# Mutating a nanobody against an NrdH-like glutaredoxin

The target was an NrdH-like glutaredoxin from an unclassified tailed phage (Caudoviricetes), possibly one domain of a longer protein.

Target sequence: MSPKITIYSTTTCQPCRIVSKRLDAAGLAHEKIDLDLEGQEERLASLKARLGVSTLHTPTVEVDGEVIMQGLDANALRDLIASRS

The site included a helical face (Q14, P15, R17, I18, K21, R22), further helical residues (L44, K48, A74, L77, R78), Q70 on a strand, and loops around T10–C13, T55–P59 and G71–D73. The binder was a 126-residue nanobody, numbered sequentially along its chain.

Starting nanobody: QVQLQESGGGLVQAGGSLRLSCAASGNTSSIVYMGWYRQAPGKERELVASIFDGRPLEYADSVKGRFTISRDNAKNTVYLQMNSLKPEDTAVYYCAAISNGYPGPVDDDGYNYNYWGQGTQVTVSS

The two are predicted to dock like this:
């Protein structure tokens, strides 16, 4: 059963692009959501509230609803890939 | 706190080879990404090749099979071996790096690359 991986990103976030590329290289499906796009204001606010943060740092990565990364974390990414590849 | 210094550029005839070096100095222990970008006159800066977490991650389609990115673990240096050079490879080549950790918040566009080098010119004559 494949995990649901979500990258909360922006259109200009290079670390988010790097995470996405690394997951692609590992063959791990994921969704990338650009929170700076028009219409994402409510999603951003809801996400901040759910996580209990006043500032959301990108990339924020969720796996099956659990946040494993807030800001680029190569160790967390390596551990995710090792557990699923 | 981290300085990136490119070297190895120059003038070379089409079909020739060059090796670019990017040496990182300062507080380099947190760097997890290093990449090469290039910018030709009148064009946007474009990704050429990158290493993430010690492994090659990206190559531009235009350089695949001709360019190889590598690193020297002992010296915090990343290399770009450029073979079969073409006039369209003429550009200023820049090294970029990203540190592990928290980038700026989503409302702040300051988190793209922590560090850039000053660039090295590569000129490929026909």
């Amino acid at each position: 059963m494949s995990p649901k991986i979500t990258i909360y990103s922006t259109t200009t976030c290079q670390p988010c692009r790097i995470v996405s590329k690394r997951l692609d290289a590992a063959g791990l499906a994921h969704e990338k959501i650009d929170l700076d796009l028009e219409g994402q204001e409510e999603r951003l606010a809801s996400l901040k509230a759910r996580l209990g943060v006043s500032t959301l740092h990108t990339p924020t990565v969720e796996v099956d609803g659990e946040v494993i990364m807030q800001g680029l974390d190569a160790n967390a990414l390596r551990d995710l890939i090792a557990s699923r590849s | 706190q981290v300085q990136l210094q490119e070297s190895g550029g120059g003038l070379v005839q089409a079909g020739g080879s060059l090796r670019l070096s990017c040496a990182a100095s300062g507080n380099t222990s947190s760097i997890v990404y290093m990449g090469w970008y290039r910018q030709a006159p009148g064009k946007e800066r474009e990704l050429v090749a990158s290493i993430f977490d010690g492994r090659p991650l990206e190559y531009a389609d235009s350089v695949k099979g001709r360019f190889t990115i590598s690193r020297d673990n002992a010296k915090n240096t990343v290399y770009l071996q450029m073979n079969s050079l073409k006039p369209e490879d003429t550009a200023v080549y820049y090294c970029a790096a990203i540190s592990n950790g928290y980038p700026g918040p989503v409302d702040d566009d300051g988190y793209n690359y922590n560090y850039w080098g000053q660039g090295t010119q590569v000129t490929v004559s026909s």

All structures and outcomes here came from prediction, not measurement, and real binding may differ. Each mutant was built on and compared with the reference, the best design up to that point. Mutations always refer to the nanobody.

## P103Q

P103, in CDR3, rested against target G71. With P103Q in place, the binder was predicted to outperform the starting design, and it became the reference.

Q103 kept G71 and also reached target H57, while neighbouring Y102 gained a backbone hydrogen bond to target L72. Replacing proline may have let the loop settle better, although some contacts elsewhere were lost.

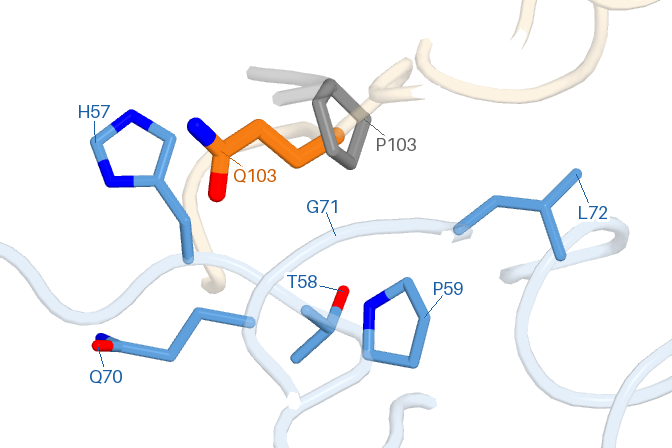
P103Q near target H57, Q70, G71 and L72, with the old side chain gray, the new one orange and target residues blue. Dashes in these pictures mark polar contacts in a single prediction; the text counts only contacts that most of the models share.

## P105S

P105, in CDR3, lay against target H57. The P105S variant's modelled grip was about the same as before, so the reference stayed.

Serine only grazed target T55, L56 and T58. The proline ring apparently contributed little that was essential.

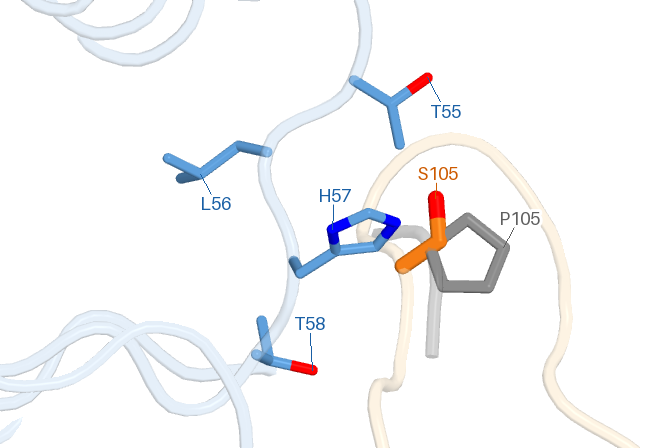
P105S beside target T55, L56, H57 and T58.

## G104S

G104, in CDR3, formed a backbone-to-backbone hydrogen bond with target T58. The computed effect of G104S on the binder's hold was negligible, and it was not kept.

S104 preserved that bond and added another from its backbone to T58. The position evidently had room for a side chain, but the extra bond brought no clear gain.

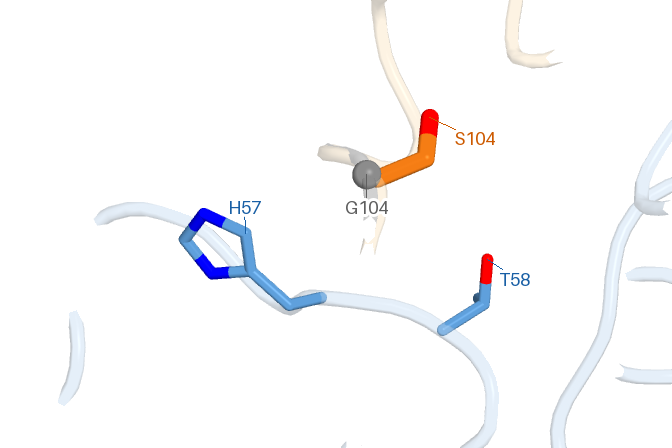
G104S with target H57 and T58.

## S99R/G104V/D107E

In CDR3, S99 brushed target L72 and G104 bonded to the T58 backbone. D107, paired with target K48 in the starting design, had no steady partner in the reference. This mutant was predicted to bind more strongly and became the reference, carrying all three mutations forward.

E107 formed a salt bridge with K48, plausibly helped by its longer side chain. V104 held T58 and added nonpolar contact with target P15, while R99 still only brushed L72. The comparison could not apportion the credit.

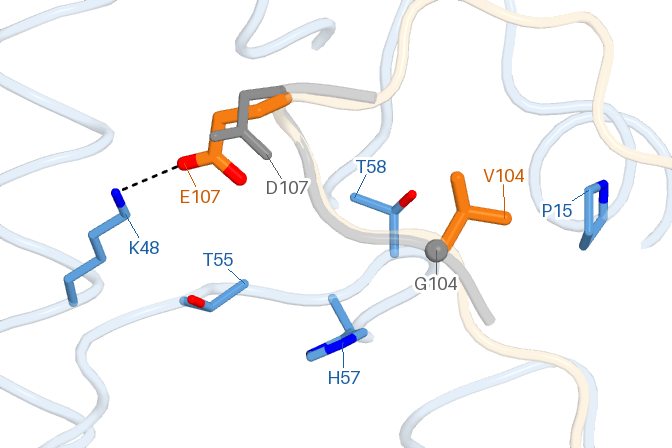
G104V and D107E with target P15, K48, H57 and T58.

## F52I/Y102H/D108N

F52, in CDR2, filled a largely hydrophobic patch of target I18, R22, L72, A74 and L77. In CDR3, Y102 touched target P15 and bonded to the L72 backbone, and D108 grazed T12. The modelled interaction was roughly preserved, and the reference stayed.

I52 only skimmed the patch, H102 kept the backbone bond without P15, and N108 had no steady partner. New contacts from binder V32 and N112 may have compensated.

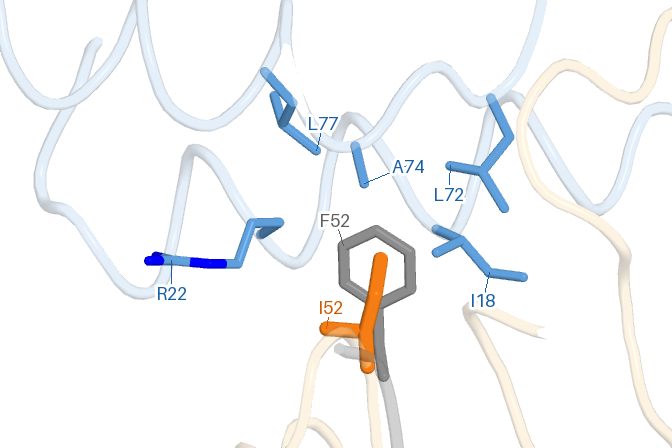
F52I facing target I18, R22, L72, A74 and L77.

## Y33F/Y102W/V106N

Y33, in CDR1, hydrogen-bonded to target R17 and lay against I18. Y102 met target P15 and L72. V106, in CDR3, nestled among target T10, L35, L44 and L56 and bonded to the L56 backbone. Predicted binding worsened greatly, and the mutant was dropped.

F33 kept I18 but lacked the hydroxyl for R17. W102 shifted to target H57 and lost its L72 bond. Polar N106 left the greasy pocket and merely grazed target D36. Any of these losses could have mattered.

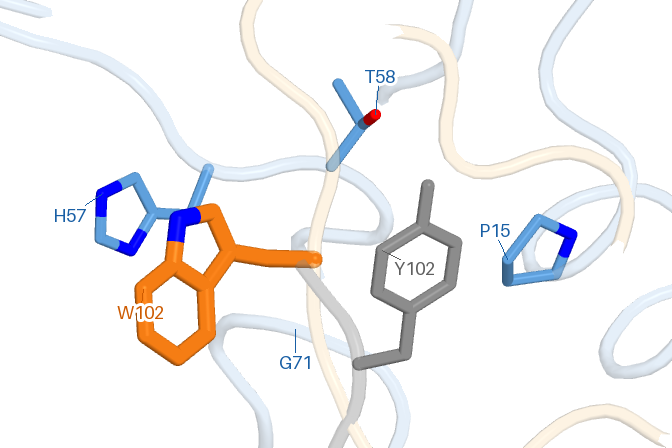
Y102W with target P15, H57, T58 and G71.

## F52P/Y111F/Y113H

F52 covered the hydrophobic patch. In CDR3, Y111 had no steady contact, while Y113 hydrogen-bonded to target Q14 and R17. With these mutations, the binder was predicted to fall far short of the reference.

P52 lost the patch, and adjacent D53 lost its salt bridge to target R78. F111 and H113 touched Q14, but the Y113 hydrogen bonds were gone. Weakening two separate regions probably explained the size of the drop.

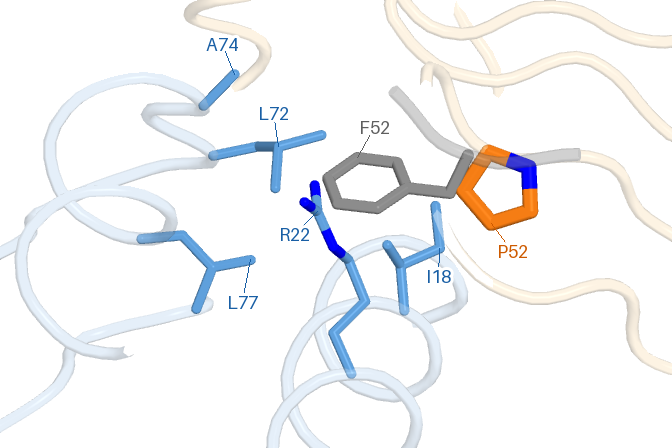
F52P with target I18, R22, L72, A74 and L77.

## F52W/Q103Y/E107Q

F52 sat in its patch, Q103 touched target H57, Q70 and G71, and E107 paired with K48. This variant's computed grip was much looser, and it was discarded.

W52 reached the same residues as phenylalanine, Y103 retained only H57, and uncharged Q107 lost K48. The contacts pointed toward the CDR3 changes, though strain from the larger tryptophan could not be excluded.

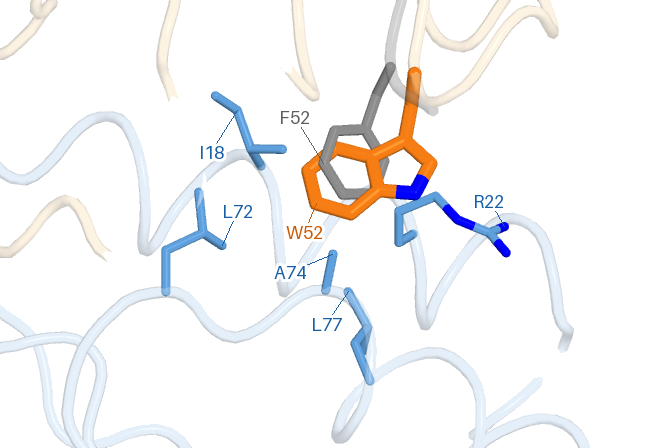
F52W against target I18, R22, L72, A74 and L77.

## F52I/L57N/Y113H

F52 and its CDR2 neighbour L57 shared target I18 and R22, with L57 also touching K21. Y113 bonded to target Q14 and R17. The predicted hold became far looser, and the reference stayed.

I52 contacted only I18, N57 scarcely reached K21, H113 had no steady partner, and the salt bridge from D53 to target R78 disappeared. Since F52I had been tolerated in another combination, the other mutations or their joint effect seemed likelier causes.

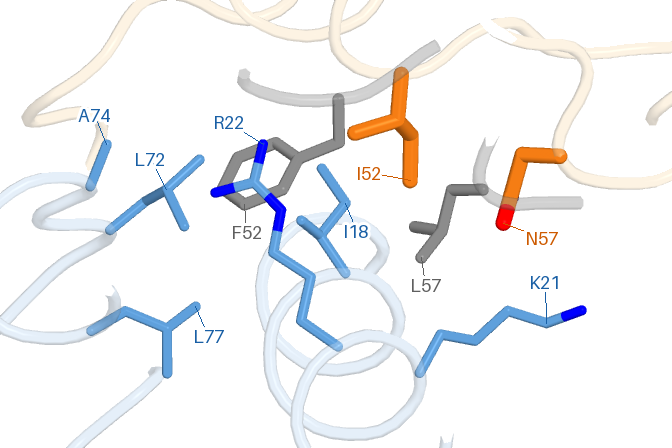
F52I and L57N with target I18, K21, R22 and L72.

## L57Q

L57 lay across target I18, K21 and R22. The mutant was predicted to bind more weakly than the reference and was not kept.

Q57 touched I18 and hydrogen-bonded to its backbone but gave up K21 and R22. Binder Y113 also lost its hydrogen bonds. Lysine and arginine have long aliphatic stems, which a leucine probably covered better than a polar amide could.

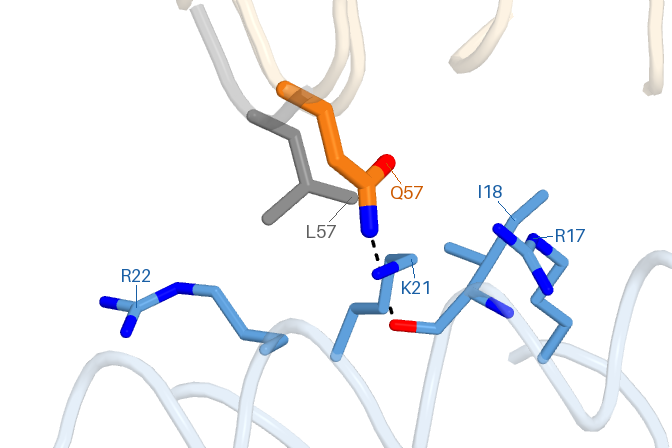
L57Q beside target R17, I18, K21 and R22.

## Y33Q/L57I/N100Y

Y33 engaged target R17 and I18, L57 covered I18, K21 and R22, and N100, in CDR3, hydrogen-bonded to the target's A74 backbone. The modelled interaction was severely weakened, and the mutant was dropped.

The nanobody could not be placed reliably on the target, so there were no new contacts to interpret and no mutation could be singled out.

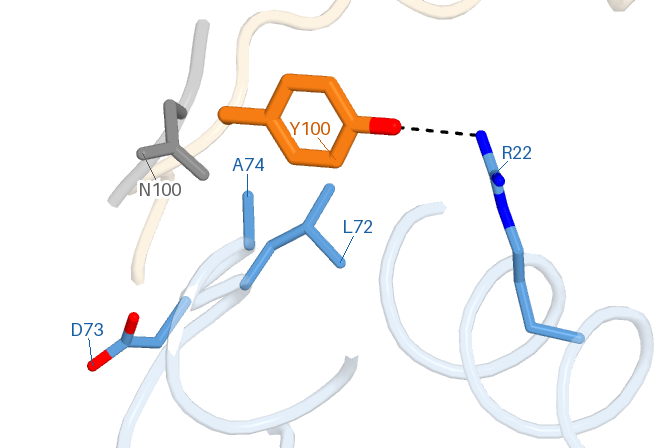
N100Y with target R22, L72, D73 and A74.

## Q103P/E107D/D109K

Q103 touched target H57, Q70 and G71, E107 paired with K48, and D109, in CDR3, grazed T12. Predicted binding worsened, leaving the reference unchanged.

P103 touched only H57, and neither D107 nor K109 had a steady partner. Undoing two earlier mutations was a plausible cause, though the charge reversal at 109 might have contributed.

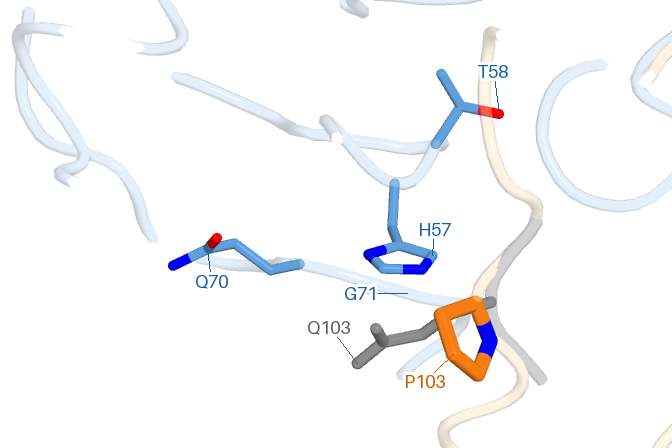
Q103P with target H57, T58, Q70 and G71.

## Q103P/E107D/G110Y

Q103 and E107 began with the same contacts, and G110, in CDR3, lightly touched target T12. This binder was also expected to underperform the reference and was set aside.

Again P103 kept only H57 and D107 missed K48, while Y110 found no steady partner. A similar result with a different third mutation implicated the shared pair.

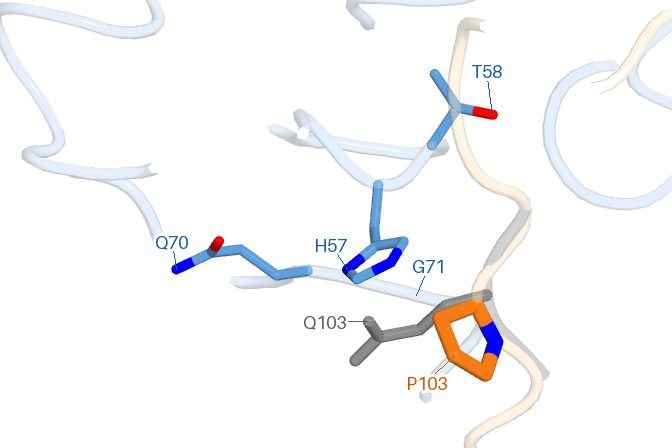
Q103P near target H57, T58, Q70 and G71.

## V104N

V104 touched target P15 and bonded through its backbone to T58. The variant's modelled grip was no tighter or looser to any clear degree, and valine stayed.

N104 lost P15 but retained the T58 bonds. Together with G104S, this suggested that the backbone mattered most here, and that valine was probably not the main source of the S99R/G104V/D107E gain.

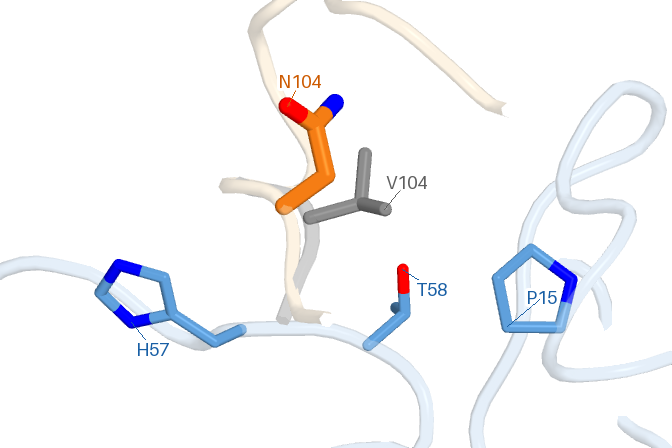
V104N with target P15, H57 and T58.

## Y102F

Y102 rested on target P15 and bonded to the L72 backbone. The computed hold was essentially unchanged by Y102F, which was not adopted.

F102 reproduced both interactions, so the tyrosine hydroxyl appeared dispensable.

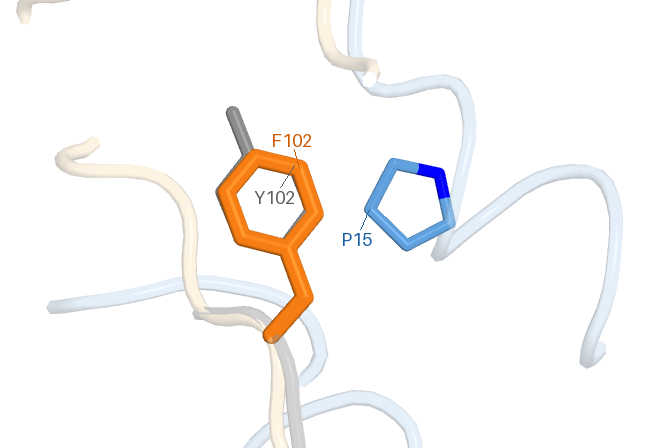
Y102F beside target P15.

## V32I

V32, in CDR1, made glancing contact with target L72 and A74. The mutant was predicted to bind about as strongly as the reference, which stayed.

I32 sat more closely against both, while binder D53 lost some close contact with target R78. These small changes may have cancelled.

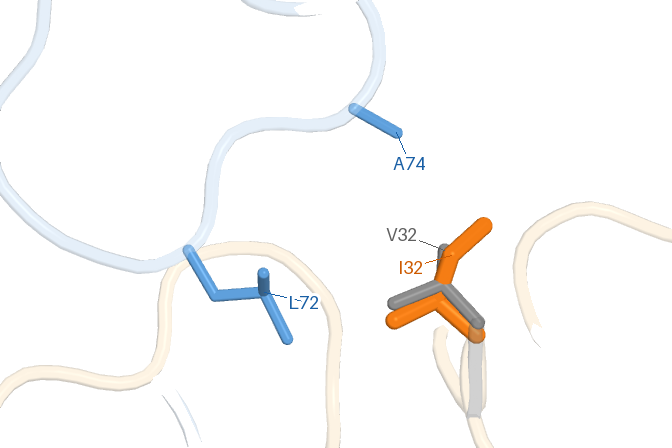
V32I with target L72 and A74.

## Q103D

Q103 spanned target H57, Q70 and G71. The modelled interaction was largely preserved, and glutamine was retained.

D103 gave up Q70 and G71 but touched and hydrogen-bonded to H57. Either polar side chain seemed to suit this spot, with the new bond perhaps offsetting the shorter reach.

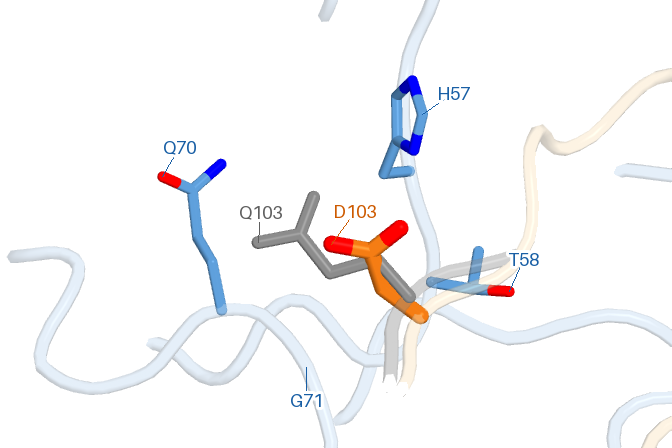
Q103D with target H57, T58, Q70 and G71.

## Y33K

Y33 hydrogen-bonded to target R17 and leaned on I18. Predicted binding worsened sharply, and Y33K was discarded.

No trustworthy bound arrangement emerged. Lysine may have been repelled by R17, but neutral glutamine and phenylalanine had also appeared in mutants that fared far worse. A need for both ring and hydroxyl would fit all three, although only lysine was tested alone.

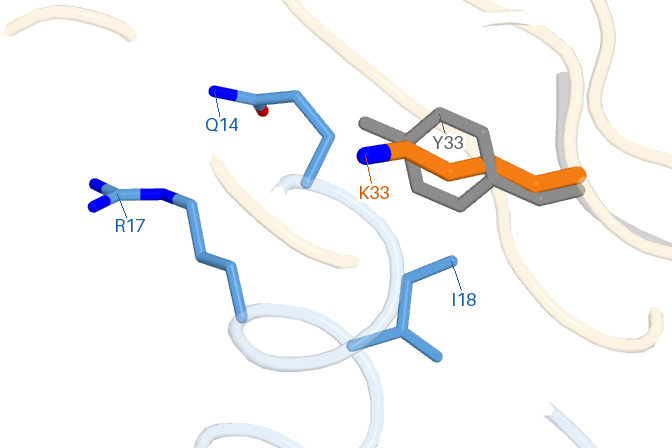
Y33K with target Q14, R17 and I18.

## R55K/G101A/Y113G

R55, in CDR2, sat near the like-charged target R22. G101, in CDR3, bonded to the target's L72 backbone, and Y113 engaged Q14 and R17. With these mutations, the binder was predicted to underperform the reference, which stayed.

K55 no longer approached R22 steadily, and A101 kept the backbone bond. G113 lost its contacts, and framework Y37 lost its bond to R17. Removing the tyrosine seemed the likeliest cost, even though binder Y111 picked up Q14.

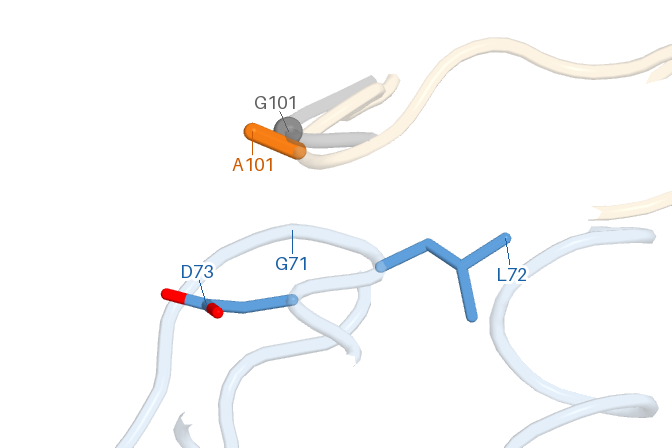
G101A with target G71, L72 and D73.

## The final design

The best design overall was the S99R/G104V/D107E mutant, which also carried P103Q. It was predicted to bind better than the starting nanobody, with a confidently modelled interface.

Final nanobody: QVQLQESGGGLVQAGGSLRLSCAASGNTSSIVYMGWYRQAPGKERELVASIFDGRPLEYADSVKGRFTISRDNAKNTVYLQMNSLKPEDTAVYYCAAIRNGYQVPVEDDGYNYNYWGQGTQVTVSS

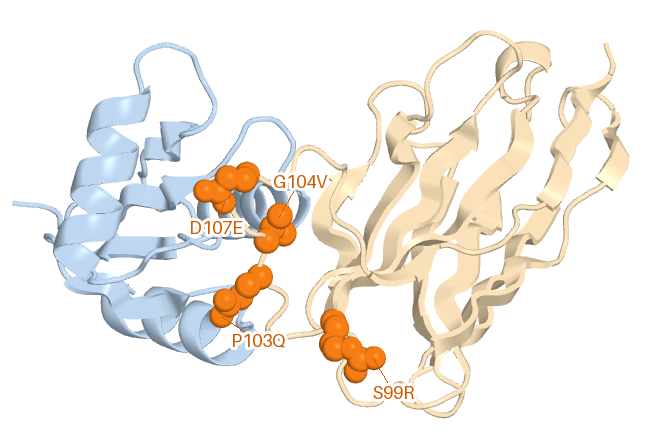
The final complex, with the target pale blue, the binder pale orange and side chains that differ from the start as orange spheres.

## What this target wants from a binder

On the helical face, the predictions favored tyrosine at binder position 33, covering target I18 and bonding to R17, and leucine at 57, lying across I18, K21 and R22. Single mutations supported both. Evidence from combined mutations also favored Y113 against target Q14 and R17, and a hydrophobic residue at 52, where phenylalanine filled the patch and isoleucine was tolerated in one setting. Binder Y37, E58 and D53 supplied polar partners for target R17 and R78 but were never varied.

Along the target's loops, the predictions favored a CDR3 that made backbone hydrogen bonds from 101 and 102 to L72, from 104 to T58 and from 106 to L56. Glutamine or aspartate suited 103, beside target H57. Valine in the pocket at 106 and glutamate reaching target K48 from 107 also looked useful, though neither was isolated. Positions 32, 102, 104 and 105 accepted modest changes without predicted gain.

The predictions argued against lysine at 33, glutamine at 57 and proline at 103. Less directly, they disfavored other replacements of Y33 or Y113, proline at 52, a polar residue at 106, and a shorter or uncharged side chain at 107.